Student: The target is the STAS/SEC14 domain-containing protein from Cytophagales: MTETIYSNELITQTGNPYFTIEAKEGENFIRATWTGFINVERAKKGILEEIAAIQKTGITNLLVDNRKQTGPFPKEIDQWVTEEITPKLEALGGAKFAQILSSNVFTEVSAKNMANNEDVNDQQAISMANFANEEDALKWLIG

The starting minibinder is: SEPRLAYALLERVDDYLARARAAGRGAELARDPDRSFPSVVEAAVPPGVSLERARRVMARYRKDVIELILQ

Structure prediction before any mutation:
């Protein structure tokens, strides 16, 4: 039996969750799930919850499920992430983020990355990668 | 493409609603979100997109728009 050692959620005004986060004893990863349209304020609140979960649990492997998210995160958060979040992650010793995308979104993102010759892991302490399914994501993340 | 237009419209809806709330009109729009939906979508239409097309696309995202109105 796997015990939950961390759990939180953020809800819309109508009570629908747009972000959930949990960690279970012995799994060595945090699961975060994003749902629906995510504006700047929702993105910031959820990302800060990811930081809080890392701080509380000491787990730095994050499985981020974006499959039910409507569109990407707003570009407006990029500067905030660079200025406020990246230093916090570095101070915590780094983190790994495995993002699970729907298969059609994954194909589109993969094609863009190849066309742009984007480098993997150009952040020193922070690793990020995209996947079309949970099994591949977990293998990269903790396997 | 329609997913890209849908996302752009949702961003513009969110921006419009933020300005409406700052101007003191948030409570009025939120009083009857279903009645407010058409005018909120109309306010978000970018140049080069017909109102008819924007309404058709946003009907598929009605829940998201309603939740933004209520935010």
């Amino acid at each position: 039996m796997t015990e939950t050692i961390y759990s939180n959620e953020l809800i819309t005004q109508t009570g629908n969750p747009y972000f959930t986060i949990e960690a279970k004893e012995g799994e060595n990863f945090i699961r975060a799930t994003w749902t629906g349209f995510i504006n700047v304020e929702r993105a910031k609140k959820g990302i800060l919850e990811e930081i809080a979960a890392i701080q509380k649990t000491g787990i730095t492997n994050l499985l981020v499920d974006n499959r039910k998210q409507t569109g990407p995160f707003p570009k407006e958060i990029d500067q905030w992430v660079t200025e406020e979040i990246t230093p916090k992650l570095e101070a915590l010793g780094g983190a790994k983020f495995a993002q699970i995308l729907s298969s059609n979104v994954f194909t589109e993102v993969s094609a863009k990355n190849m066309a742009n010759n984007e480098d993997v892991n150009d952040q020193q302490a922070i690793s990020m990668a995209n996947f079309a399914n949970e099994e591949d994501a977990l293998k990269w993340l903790i396997g | 493409s329609e997913p890209r237009l849908a996302y752009a419209l949702l961003e513009r809806v969110d921006d419009y609603l933020a300005r409406a709330r700052a101007a003191g009109r948030g409570a009025e729009l939120a009083r009857d979100p279903d009645r407010s939906f058409p005018s909120v979508v109309e306010a978000a239409v970018p140049p080069g997109v017909s109102l008819e097309r924007a309404r058709r696309v946003m009907a598929r995202y009605r829940k998201d728009v309603i939740e933004l109105i209520l935010q």

Tutor: Every structure and outcome here is a prediction, with no measurement behind it.

Student: What happens with lysine in place of the binder's Arg4?

Tutor: Arg4, in helix 1, forms a salt bridge with the target's Glu108 and lies near its like-charged Lys112. The calculation shows little preference, so the baseline, our best design so far, stays. Lysine only grazes Glu108, suggesting the bridge contributes little.

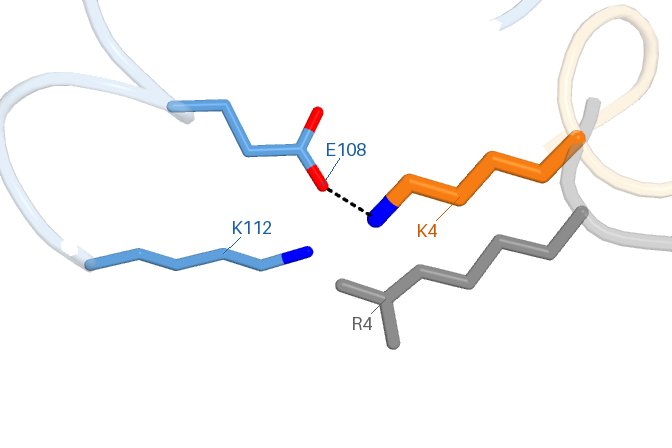
Lysine (orange) in place of Arg4 (gray), with the target's Glu108 and Lys112 (blue). Throughout, dashed lines are the polar contacts of just the one model drawn; some don't hold up in repeat predictions, and the text doesn't count them.

Student: And arginine in place of Ala22?

Tutor: Ala22, also in helix 1, has no lasting target contact. Binding is about as likely, by the model, and the baseline stands. Arginine makes no lasting contact either.

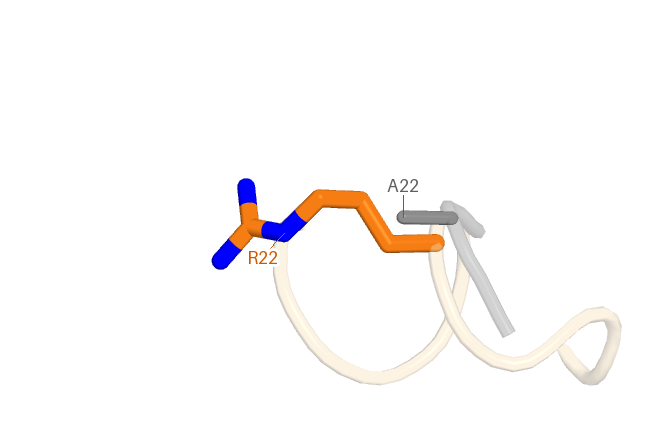
Arginine in place of Ala22, with no target residue near enough to draw.

Student: What about serine in place of Glu67?

Tutor: In helix 4, Glu67 rests against the target's Thr12 and Thr14 and hydrogen-bonds to Thr14 and Asn16. The calculation favors the mutation, which joins the baseline. Serine still meets Thr12 and now hydrogen-bonds to the target's Arg42, so a small hydroxyl may fit here better than a long acid.

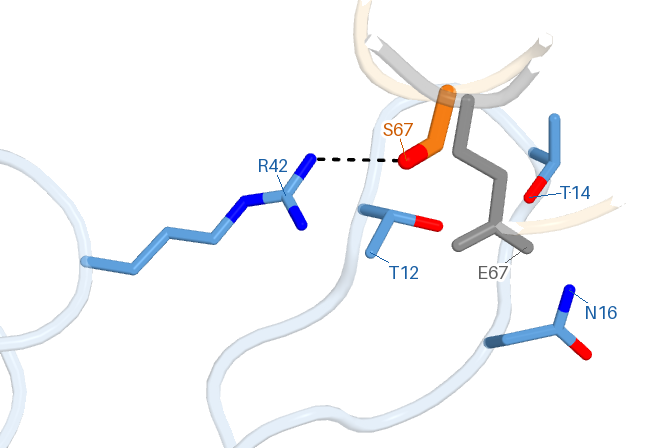
Serine in place of Glu67, with the target's Thr12, Thr14, Asn16 and Arg42.

Student: Methionine in place of Glu11?

Tutor: Glu11, in helix 1, just brushes the target's Phe37. The prediction hardly moves, and the baseline is unchanged. Methionine lies against Phe37, and the binder's Tyr7 regains a hydrogen bond to the target's Pro72 backbone, without evident benefit.

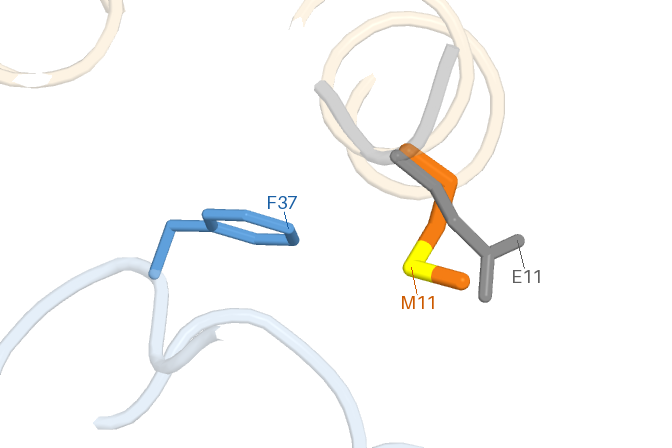
Methionine in place of Glu11, beside the target's Phe37.

Student: Suppose we take valine in place of Glu11 and alanine in place of Val45?

Tutor: Glu11 has that light contact with Phe37, while Val45, in a loop, has no steady partner. This design is more likely to bind, by the model, and becomes the baseline. Valine sits against Phe37, Tyr7 regains its hydrogen bond, and Ala45 stays clear of the target. Methionine made similar contacts, so they don't explain the gain, and neither mutation can be credited alone.

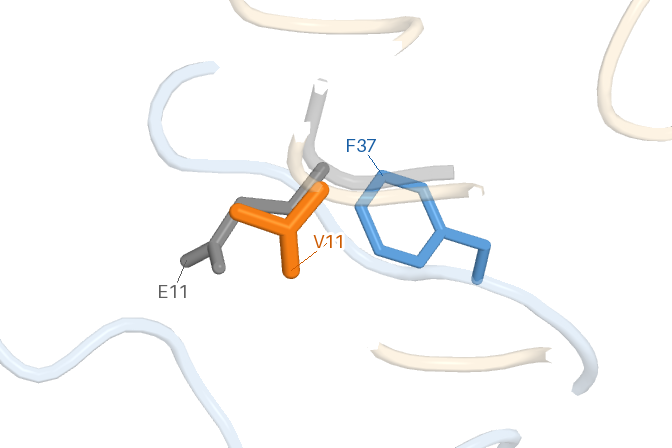
Valine in place of Glu11, beside the target's Phe37.

Student: How about asparagine in place of Tyr7, with alanine in place of Ser67?

Tutor: Tyr7 lies across the target's Phe37, Gly71 and Pro72, bonding to Pro72's backbone; Ser67 meets Thr12 and bonds to Arg42. The calculation strongly disfavors this pair, so it is dropped. Both replacements make only glancing contacts and lose those hydrogen bonds. Either loss could be responsible.

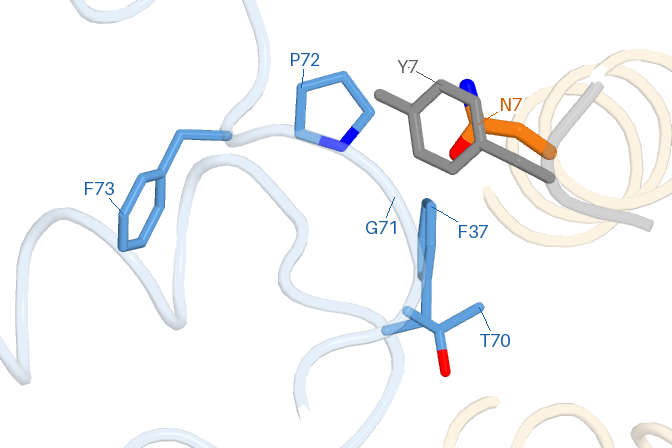
Asparagine in place of Tyr7, with the target's Phe37, Thr70, Gly71, Pro72 and Phe73.

Student: And just leucine in place of Tyr7?

Tutor: This step changes the same ring, the one spanning Phe37, Gly71 and Pro72. By the model, binding is less likely, so tyrosine stays. Leucine keeps only Gly71. Being hydrophobic seems insufficient without tyrosine's broad face or hydroxyl.

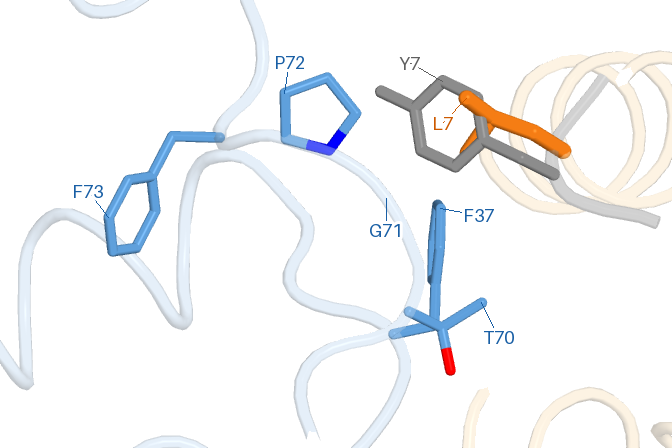
Leucine in place of Tyr7, with the target's Phe37, Thr70, Gly71, Pro72 and Phe73.

Student: What does alanine in place of the binder's Gln71 do?

Tutor: That final loop residue hydrogen-bonds to the target's Asn39 and Glu41. The mutation is disfavored by the calculation and set aside. Alanine merely skims the target's Gln13 and is probably too short to cover this patch.

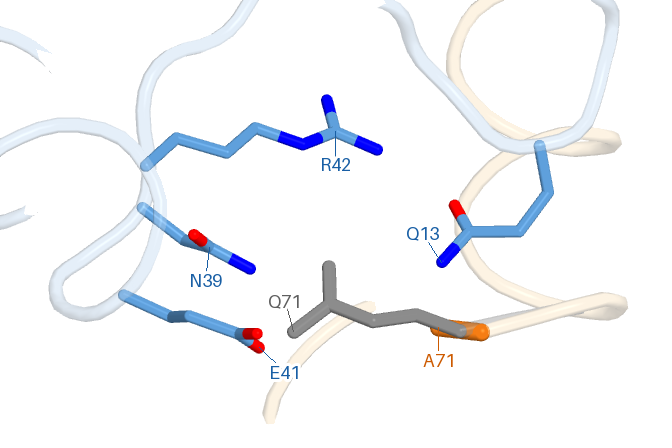
Alanine in place of Gln71, with the target's Gln13, Asn39, Glu41 and Arg42.

Student: Tyrosine in place of Leu68?

Tutor: Leu68 presses on the target's Phe37 from helix 4. The variant is far less likely to bind, by the model, and is discarded. It has no reliable placement on the target; perhaps the ring is too bulky, or its hydroxyl lacks a partner.

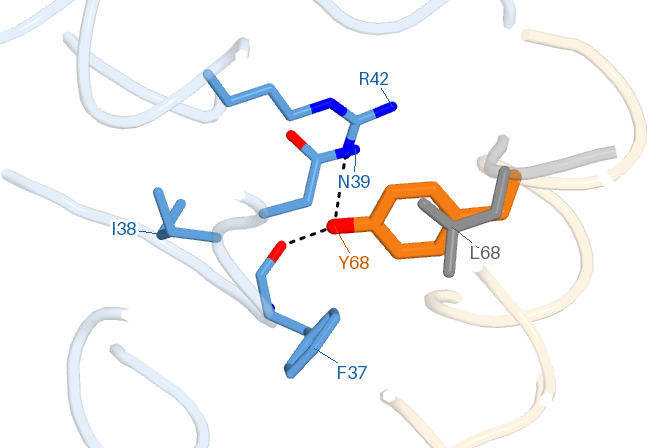
Tyrosine in place of Leu68, with the target's Phe37, Ile38, Asn39 and Arg42.

Student: What of leucine in place of Tyr61, together with asparagine in place of Gln71?

Tutor: Tyr61, in helix 4, leans on the target's Thr70, and Gln71 bonds to Asn39 and Glu41. The pair is heavily disfavored by the calculation, leaving the baseline intact. Leucine loses Thr70, while asparagine only grazes Gln13, Glu41 and Arg42. Shorter reach may hurt at either position.

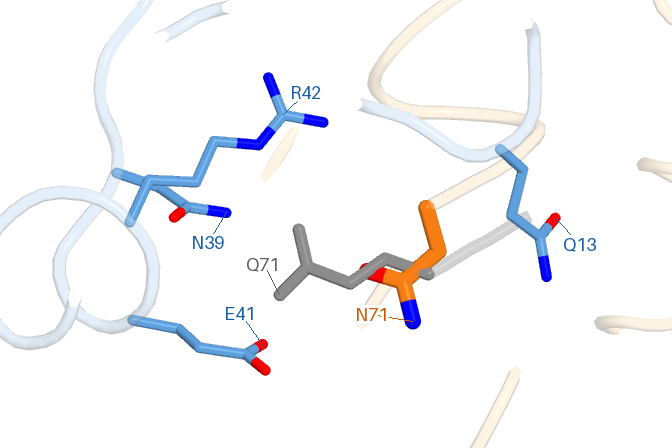
Asparagine in place of Gln71, with the target's Gln13, Asn39, Glu41 and Arg42.

Student: Phenylalanine in place of Leu68?

Tutor: Again the starting point is leucine against Phe37. The model makes binding much less likely, so leucine remains. The complex is again uncertain, and since phenylalanine has no hydroxyl, ring bulk looks like the shared problem.

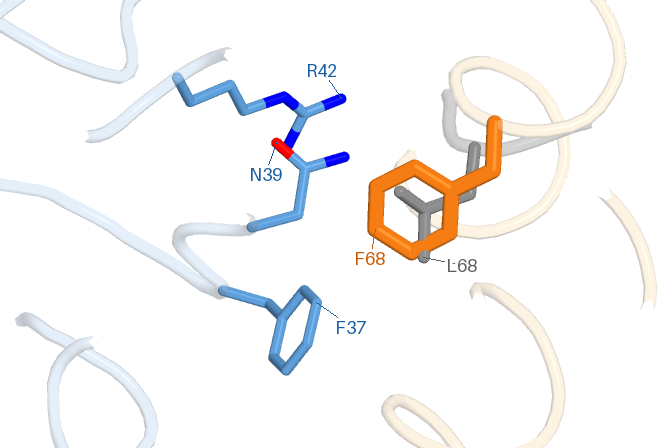
Phenylalanine in place of Leu68, with the target's Phe37, Asn39 and Arg42.

Student: How do isoleucine in place of Leu10 and methionine in place of Tyr61 fare?

Tutor: Leu10 meets Phe37 from helix 1, and Tyr61 meets Thr70. The calculation disfavors them, and neither is kept. Isoleucine retains Phe37, while methionine scarcely reaches Thr70. The binder's Tyr7, Ser67 and Gln71 gain contacts, but its Arg4 loses Glu108 and its Asp64 loses Phe37. The binder may have shifted, through either mutation.

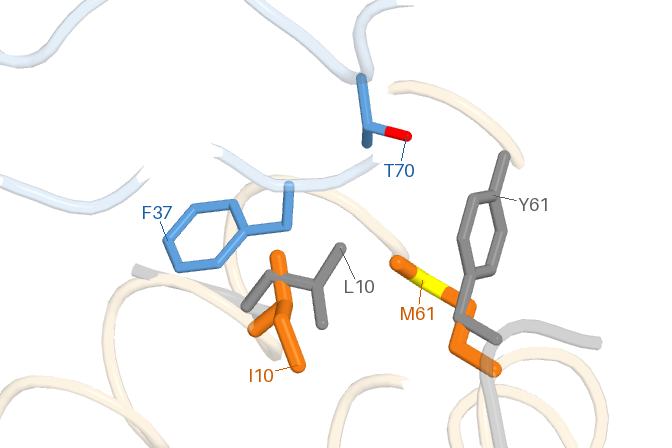
Isoleucine in place of Leu10 and methionine in place of Tyr61, with the target's Phe37 and Thr70.

Student: Alanine in place of Tyr7, plus arginine in place of Leu10?

Tutor: Both original residues contact Phe37, and Tyr7 also covers Gly71 and Pro72. Binding becomes far less likely, by the model, so the baseline holds. No dependable arrangement emerges. Removing a ring and putting charge beside Phe37 could each disrupt the hydrophobic contact.

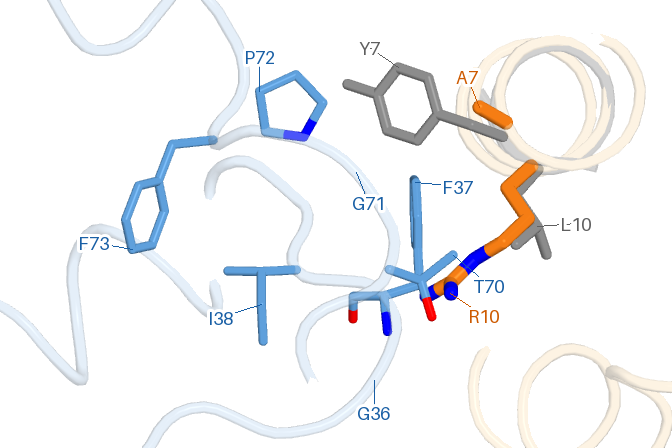
Alanine in place of Tyr7 and arginine in place of Leu10, overlaid on the baseline's pose, with the target's Gly36 to Ile38 and Thr70 to Phe73.

Student: And lysine in place of Asp14, with valine in place of Leu68?

Tutor: Both touch Phe37, and Asp14, in helix 1, also meets and hydrogen-bonds to Asn39. This step is sharply disfavored by the calculation and abandoned. The binder's position becomes uncertain. Reversing the charge may break the Asn39 bond, or valine may fall short of Phe37.

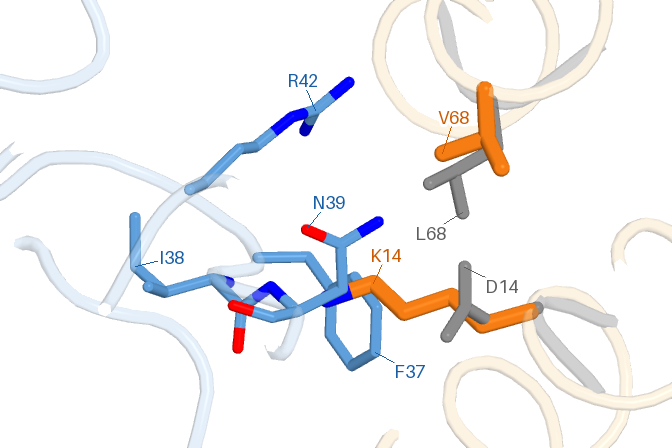
Lysine in place of Asp14 and valine in place of Leu68, overlaid on the baseline's pose, with the target's Phe37, Ile38, Asn39 and Arg42.

Student: What about methionine in place of Gln71?

Tutor: Glutamine still has its hydrogen bonds to Asn39 and Glu41. By the model, the variant is more likely to bind, and it becomes the baseline. Methionine gives up those bonds and settles against Gln13 and Glu41. Considering alanine and asparagine too, length and surface contact seem to matter more here than hydrogen bonding.

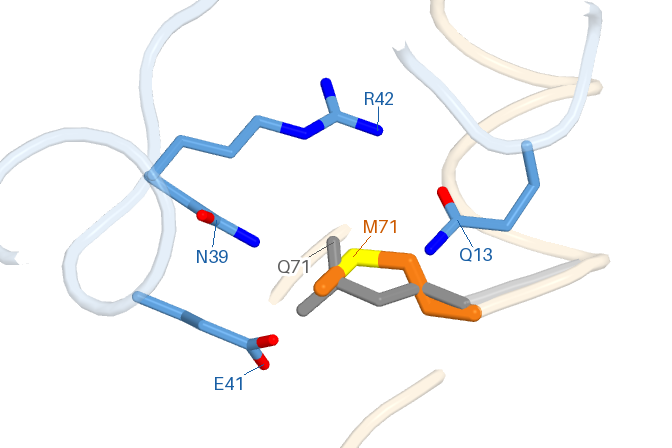
Methionine in place of Gln71, with the target's Gln13, Asn39, Glu41 and Arg42.

Student: Histidine in place of Tyr61, and glutamate in place of Asp64?

Tutor: Tyr61 now only brushes Thr70. Asp64, in helix 4, lies against Phe37 and hydrogen-bonds to its backbone. The calculation favors the pair, and both carry forward. Histidine has no steady contact, while glutamate keeps aspartate's interactions and adds a salt bridge with Arg42. The binder's Ser67 trades Thr12 for Thr14. The longer acid plausibly helps, though neither mutation appears alone.

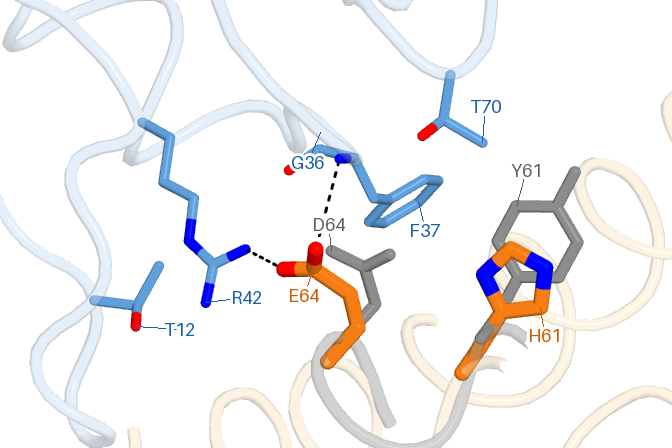
Glutamate in place of Asp64 and histidine in place of Tyr61, with the target's Thr12, Gly36, Phe37, Arg42 and Thr70.

Student: Which design is best overall?

Tutor: This latest baseline, far more likely to bind than the start, by the model, and with a confidently predicted interface: SEPRLAYALLVRVDDYLARARAAGRGAELARDPDRSFPSVVEAAAPPGVSLERARRVMARHRKEVISLILM

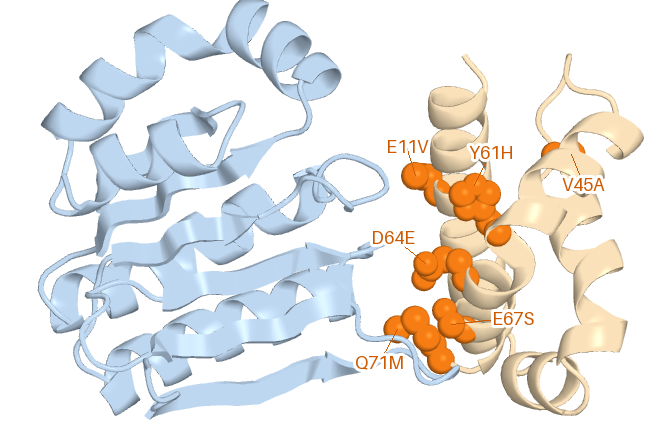
The final complex, target pale blue and binder pale orange, with side chains that differ from the start as orange spheres.

Student: So what does this target want from a binder?

Tutor: The predictions favor surrounding the target's Phe37 with the binder's Tyr7, Leu10, Val11 and Leu68. Tyr7's broad ring also covers the target's Thr70 to Pro72, while position 68 appears to need leucine's moderate size.

Around that center, the favored design has Asp14 hydrogen-bonding to the target's Asn39, Glu64 reaching the Phe37 backbone and Arg42, and a small Ser67 also bonding to Arg42. Long, flexible Met71 lies along the target's Gln13, Asn39 and Glu41. Arg4's bridge to Glu108 seems dispensable.

The predictions argue against shrinking Tyr7, putting an aromatic ring at 68 or shortening residue 71. Positive charge at 10 or 14 is suspect too, though that evidence comes only from paired mutations.